User: The target is an MD-2-related lipid-recognition domain-containing protein from Sophophora.

Target sequence: MQHCTGGLTVLTAFVGICQLAASLNAKAKSWTYTLQETSCRSSDESIIKAETRIERMGRGEFGLSGSLTLAVQLPEDLEVEVLAYRSTDGGANYKLQPYSLQRQGIYAAINSFYKDMIMESAANCSNFPQFKDKLTVVEPHTFTFERCQVSTDAFPQYVPDGFYKLNFVTYGLVEFVWELILTIEKKTF

Starting minibinder: KKKLKLKIIEIIMTIYHIKLEIIYKYLIKNTKNKETKKQIRKLYKEAIEFLEQMEMQSWFEVLNA

Structure prediction before any mutation:
Amino acid sequence: MQHCTGGLTVLTAFVGICQLAASLNAKAKSWTYTLQETSCRSSDESIIKAETRIERMGRGEFGLSGSLTLAVQLPEDLEVEVLAYRSTDGGANYKLQPYSLQRQGIYAAINSFYKDMIMESAANCSNFPQFKDKLTVVEPHTFTFERCQVSTDAFPQYVPDGFYKLNFVTYGLVEFVWELILTIEKKTF
Amino acid sequence: KKKLKLKIIEIIMTIYHIKLEIIYKYLIKNTKNKETKKQIRKLYKEAIEFLEQMEMQSWFEVLNA
């Protein structure tokens, strides 16, 4: 009994460690995403104006393209939040999810979420800011992006599948709303 | 510091997924009744969904801190 139990426990632990090591060495996540639709609007296009679209990149890949014009220095007191809605019925009904980027100062979001999750992916497809430590001022500028894809490397290993509607909303001097619809699917083997 | 916390969350959730999969495979292999297998598959899908939602919530809690 003891030897059989000990052997089974060691084997289970060894298999678990090997699977964990393989997962930690894997560069791909358990899921893929596909961009579906995008739209944006601004409460004052003389302050922020954007045009966004989904472009095909070949081989069934899609990227985000467009422009965003900032006509004033990005205000320090502008706030942003990102809400996520999920549909399990092909996009017919969306439910608000209990995970979000909480409403916070836009510079805080730039120096955390953007820096850690987006900036590297944006480098070769856009003129969005690239910085090492902290971005403290964004001057008036027209940002362009062409067939950008965000790498999943910085995102969770497991994400519930389905249709997602992401709403990026600013608050303050201007209400800018960017909606992105995408699908998340589990990889099959 | 945040990156370390996110990595720890990833490791913990991976361990739970591995354990859940091992249990699932054992139960399916050792169950012959079709209706019972259907229930096991349903519970497994629900458990995976719960783990994925927990990982997402935990990840964003660290991100928002």

The structures and outcomes discussed here are all model predictions, with no experimental test behind them.

Is the E52->D mutant predicted to bind better than the starting design, worse, or the same?

Reply: Better. In the binder's second helix, E52 lies against target Y158, V159 and P160 and forms a salt bridge with target K186. Aspartate gives up Y158 but keeps the rest. The shorter acid may hold its charge near the lysine with less flexibility to lose. This mutant becomes the incumbent.

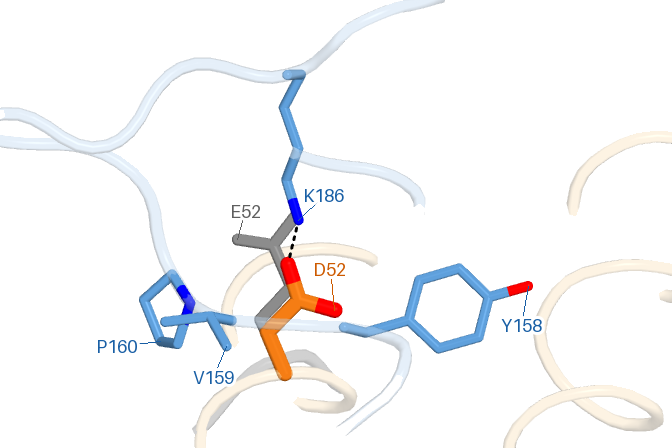
E52->D beside target Y158, V159, P160 and K186, with the old side chain gray, the new one orange and the target's residues blue. Here and below, any dashes link polar atoms that lie close in one sampled model; the description keeps to bonds found in a majority of the models.

User: How does predicted binding shift, if at all, with E10->D added?

Reply: It shifts upward. In the binder's first helix, E10 simply rests against target Q157. Aspartate keeps that contact and adds a hydrogen bond to the Q157 backbone, while binder M13 settles against target Y158. The shorter reach seems to place the carboxylate well for this loop. The incumbent now carries E52->D + E10->D.

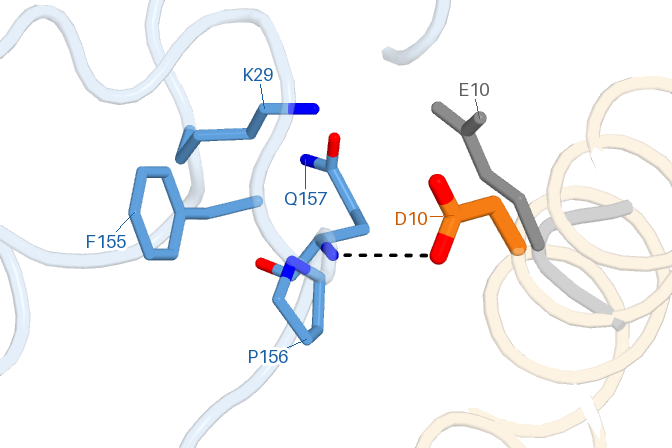
E10->D with target K29, F155, P156 and Q157.

User: Following I15->F, how does the binder compare with the incumbent?

Reply: It is predicted to bind comparably. Binder I15, in the first helix, only grazes target L20, and phenylalanine finds no lasting partner. The ring appears to add nothing, so I15 stays.

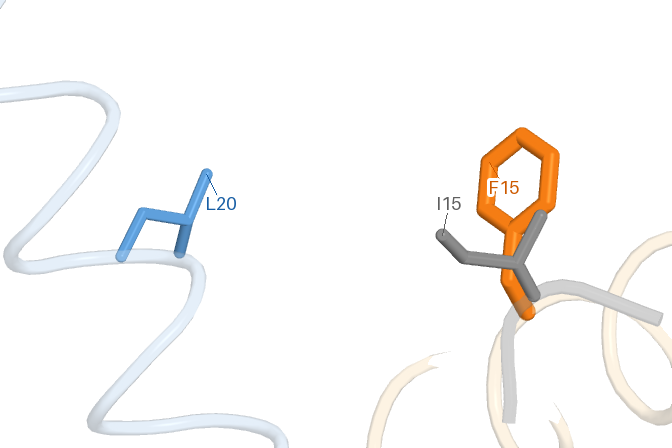
I15->F near target L20.

User: True or false: D52->I weakens predicted binding.

Reply: True, and by a large margin. Isoleucine touches target Y158, V159 and P160 but cannot pair with K186. Other contacts go too: binder M13 with target Y158, binder Q53 with target P160, and binder E55 with target P156. A branched hydrophobic group probably both leaves the lysine unpartnered and disturbs the fit along the loop. D52 stays.

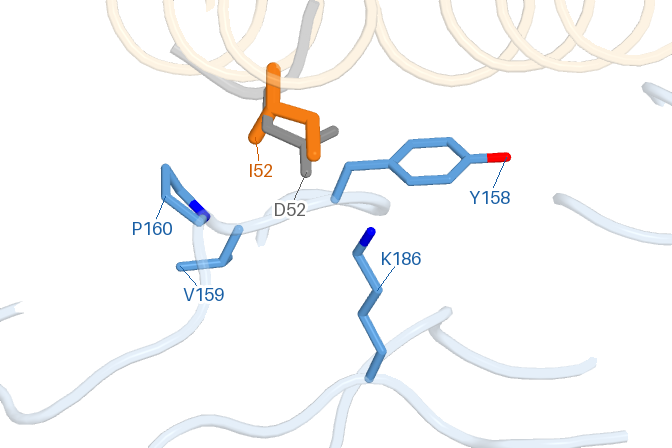
D52->I with target Y158, V159, P160 and K186.

User: How does the E49->Y mutant stack up against the incumbent?

Reply: Roughly level in the predictions. Binder E49, in the second helix, forms a salt bridge with target R86 but also sits near the like charge of target D161. Tyrosine trades both for packing against R86 and P160, and binder T14 gains a hydrogen bond to target Y158. Gains and losses may cancel, and the mutation is not kept.

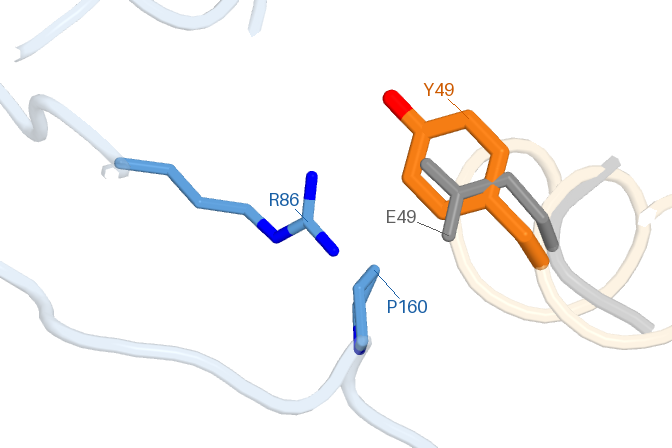
E49->Y with target R86 and P160.

User: Is K3->R expected to be better, worse or the same?

Reply: The same. Near the start of the binder's first helix, lysine and arginine alike only brush target D116. Binder T14 picks up contacts with target A21 and L24 and a hydrogen bond to N25, with no evident benefit. K3 stays.

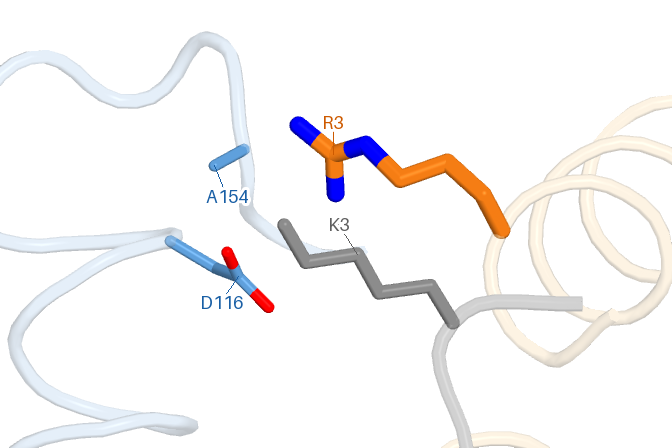
K3->R with target D116 and A154.

User: Does M56->Y move predicted binding either way?

Reply: It moves downward. Binder M56, in the second helix, nestles among target Y99, P156 and V159, linking two loops. Tyrosine loses P156 and V159, lying instead against Q97 and Y99 and hydrogen bonding to the Y99 backbone. Binder Q53 also loses its hold on target Q97 and Y99.

A new salt bridge from binder D10 to target K29 and added packing by binder T14 do not compensate. The site likely suits a flexible hydrophobic chain better than a rigid ring, and M56 stays.

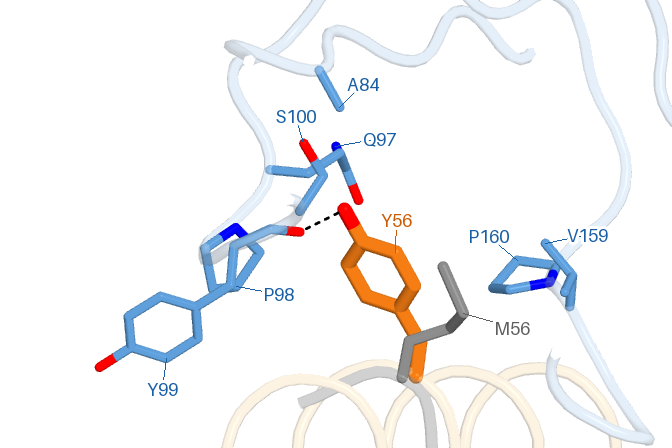
M56->Y with target Q97, P98, Y99, S100, V159 and P160.

User: After I15->L, how does the binder compare with the incumbent?

Reply: Its modelled binding is comparable. The faint contact with target L20 fades, as it does with phenylalanine, suggesting that binder position 15 contributes little to the interface. The incumbent stands.

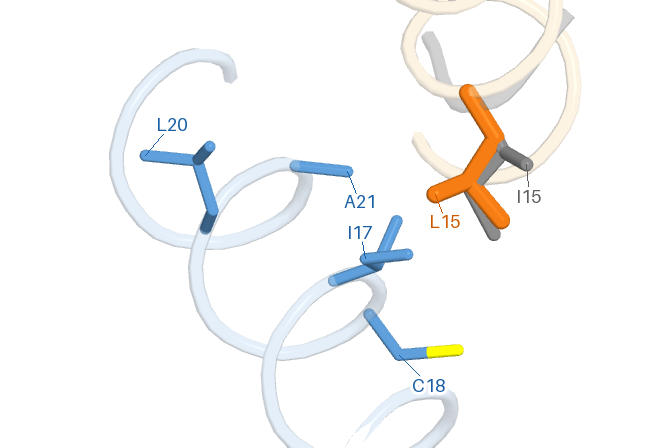
I15->L with target I17, C18, L20 and A21.

User: True or false: T14->V makes for a weaker binder in the predictions.

Reply: False; predicted binding barely shifts. Binder T14, in the first helix, skims target L20, S23, Q157 and Y158. Valine replaces its hydroxyl with a methyl and sits more firmly against L24 and Y158, but that brings no clear gain. T14 stays.

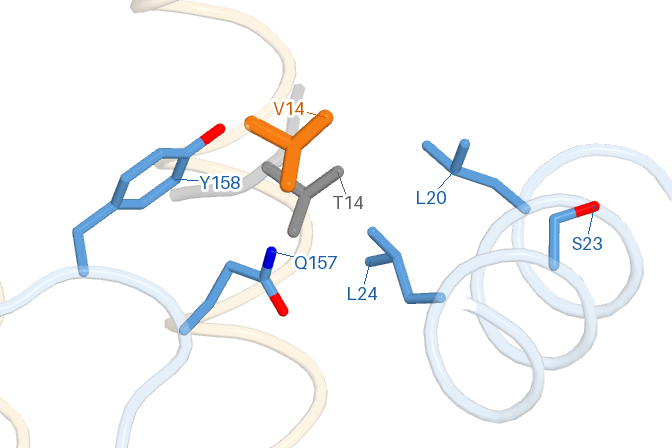
T14->V with target L20, S23, L24, Q157 and Y158.

User: Where does the L63->F mutant stand against the incumbent?

Reply: Roughly level, as computed. Binder L63, near the end of the second helix, leans on target M117. Phenylalanine reaches L101 and F113 as well, and binder T14 gains contacts with target A21, L24 and N25. The hydrophobic patch accommodates the ring, though the contacts do not explain why it earns nothing. L63 stays.

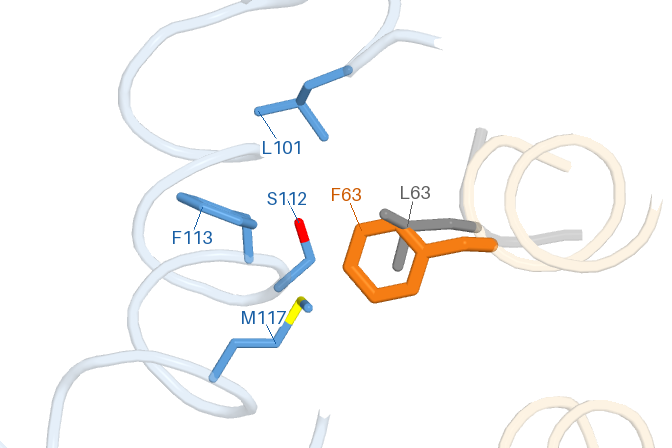
L63->F with target L101, S112, F113 and M117.

User: Is the E55->D mutant predicted to be better, worse or the same?

Reply: Worse. Binder E55, in the second helix, runs along target P156 and Y158 and hydrogen bonds to the Q157 backbone. Aspartate loses P156 and bonds to the Y158 backbone instead, while binder D10 gains a salt bridge with target K29. The charge is unchanged, so glutamate's extra length is probably what matters here. E55 stays.

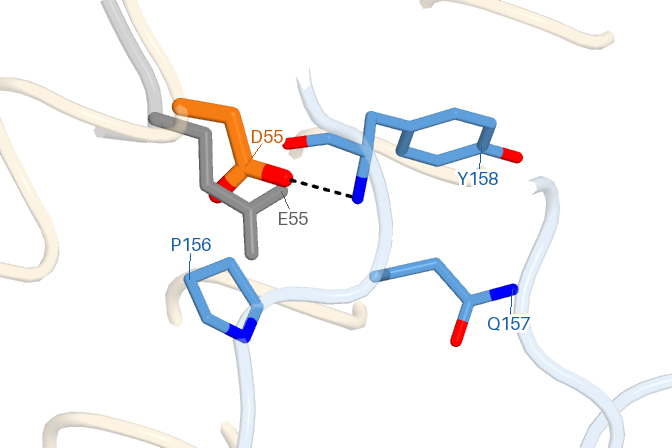
E55->D with target P156, Q157 and Y158.

User: What shift, if any, comes with I22->T?

Reply: Predicted binding holds steady. Binder I22, in the first helix, has only a glancing contact with target Q19, and the smaller, polar threonine has no stable one. There seems to be little to lose here, and the incumbent is unchanged.

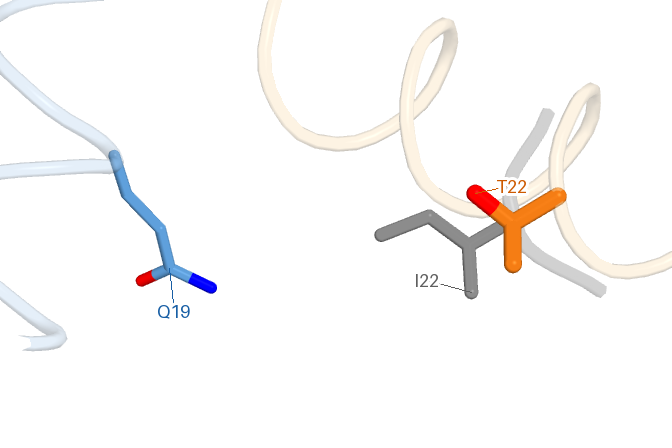
I22->T near target Q19.

User: Following D10->Y, how does the binder compare with the incumbent?

Reply: It is predicted to bind far worse. Tyrosine still touches target Q157, but the backbone hydrogen bond is gone, as is the contact between binder M13 and target Y158. Both arrived with aspartate, so this spot appears to favor a compact hydrogen bond acceptor over a bulky ring. D10 stays.

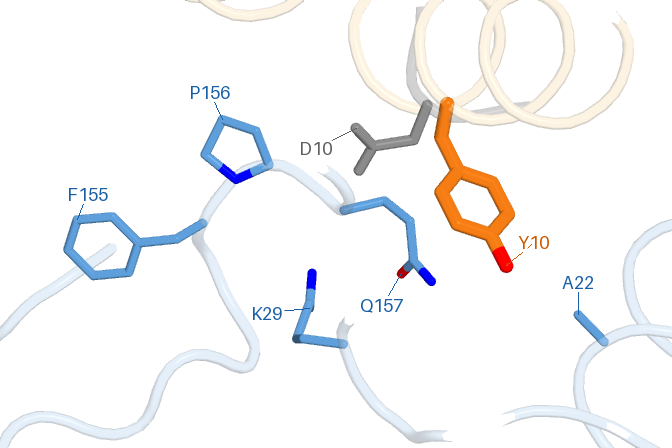
D10->Y with target A22, K29, F155, P156 and Q157.

User: True or false: I18->V lowers the expected binding strength.

Reply: False; it hardly changes. Binder I18, in the first helix, rests on target L20. Valine keeps that contact and adds target I17, while binder T14 engages target A21, N25 and Y158. Either branched hydrophobic residue seems adequate, and I18 stays.

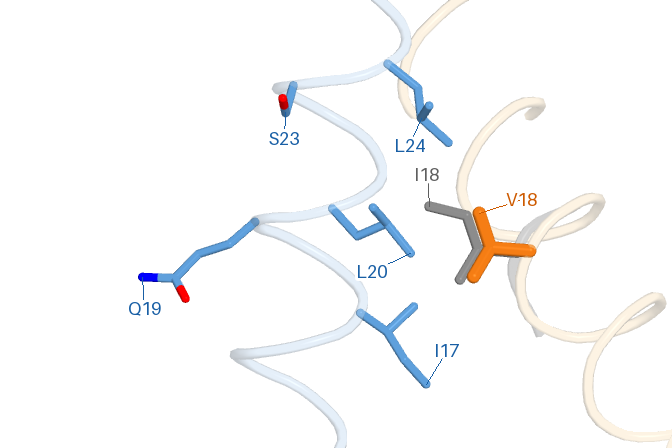
I18->V with target I17, Q19, L20, S23 and L24.

User: How does the E49->L mutant measure up to the incumbent?

Reply: The predictions put it about level. Leucine touches target P160, shedding both the R86 salt bridge and the repulsion from D161. Binder T14 gains a hydrogen bond to target Y158, while binder Q53 loses its contacts with target Q97 and Y99. As with tyrosine, the salt bridge looks dispensable, perhaps because the nearby acid offsets it. E49 stays.

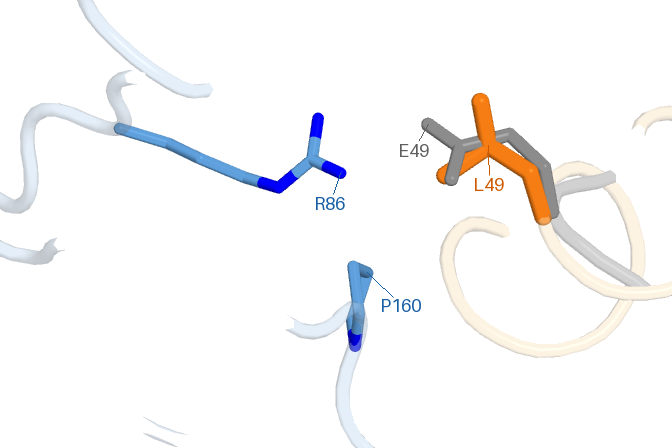
E49->L with target R86 and P160.

User: Does D52->S come out better, worse or the same?

Reply: Worse, in the predictions. Serine keeps target P160 but loses V159 and the K186 salt bridge, and binder M13 leaves target Y158. New hydrogen bonds from binder T14 to target N25 and from binder E55 to the target Y158 backbone do not make up for it. Being small and polar is apparently not enough without the charge, so D52 stays.

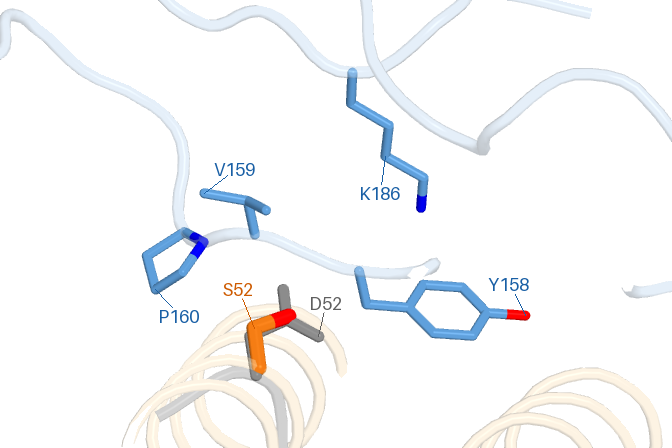
D52->S with target Y158, V159, P160 and K186.

User: How does predicted binding respond, if at all, to D52->L?

Reply: It drops sharply. Leucine meets target Y158 and P160 but loses V159 and the K186 salt bridge. Binder Q53 also loses its hydrogen bond to target Y99 and its contact with P160. Every uncharged replacement tried here falls behind, and the hydrophobic ones fall furthest, suggesting that greasy bulk adds to the cost of losing the acid. D52 stays.

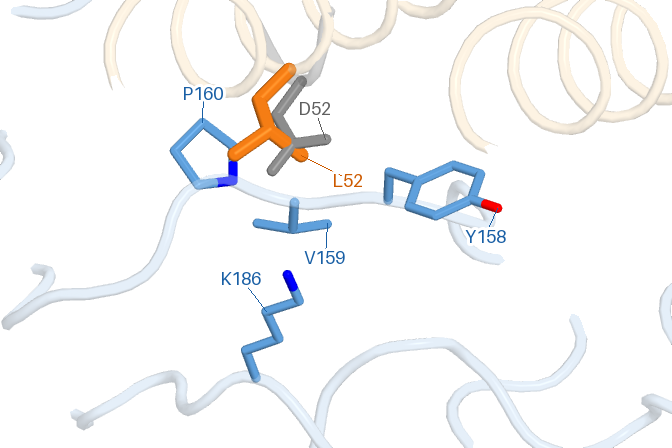
D52->L with target Y158, V159, P160 and K186.

User: With L63->M, how does the binder compare with the incumbent?

Reply: Comparable binding is predicted. Methionine makes only light contact with target M117, where leucine sits snugly. Neither this looser fit nor phenylalanine's broader one changes the outcome, so binder position 63 seems tolerant among hydrophobic residues. L63 stays.

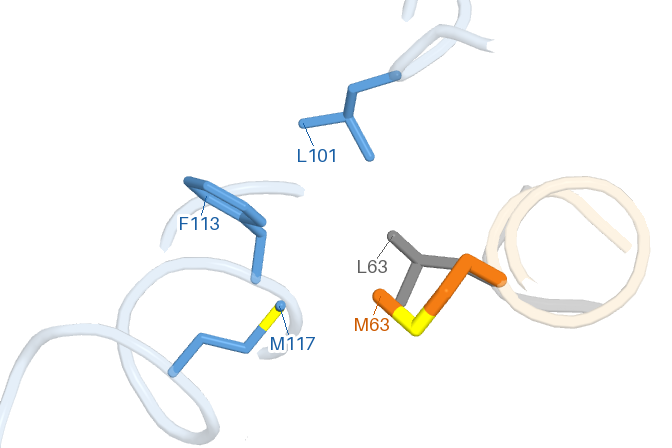
L63->M with target L101, F113 and M117.

User: Which design is best overall, and what does this target want from a binder?

Reply: The best carries E10->D + E52->D. It is predicted to bind far better than the starting design, with a confidently modelled interface.

Final sequence: KKKLKLKIIDIIMTIYHIKLEIIYKYLIKNTKNKETKKQIRKLYKEAIEFLDQMEMQSWFEVLNA

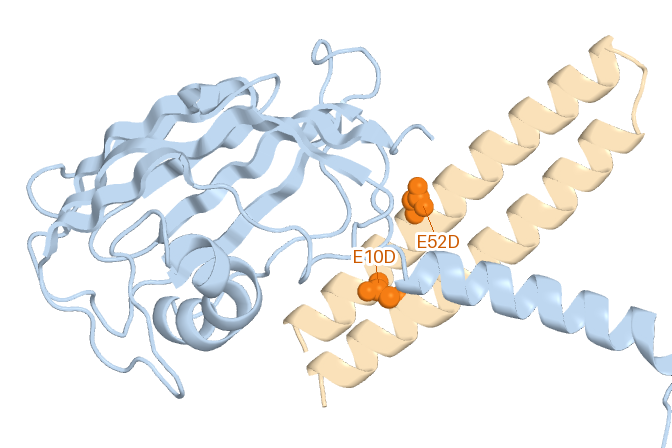
The final complex, with the target pale blue, the binder pale orange and the side chains that differ from the start as orange spheres.

The predictions favor a close fit to the target loop from P156 to P160, with acids of the appropriate length. Binder position 10 does best with aspartate, bonded to the target Q157 backbone, and position 52 with aspartate, paired with target K186. Position 55 prefers the longer glutamate, which reaches target P156 and the Q157 backbone. At position 56, flexible methionine links target Y99 to P156 and V159.

Other binder residues complete the modelled interface, though no mutation probes them directly. M13 and H17 lie against target Y158, and W59 covers target M117, A154, F155 and P156. Q53, Q57, F60 and N64 line the target loop from Q97 to Q102, with Q53 and N64 supplying hydrogen bonds.

The substitutions tried at binder positions 3, 14, 15, 18, 22, 49 and 63 make little predicted difference, even when they add packing. The predictions favor avoiding tyrosine at 10 or 56, a shortened acid at 55, and uncharged residues at 52, especially hydrophobic ones.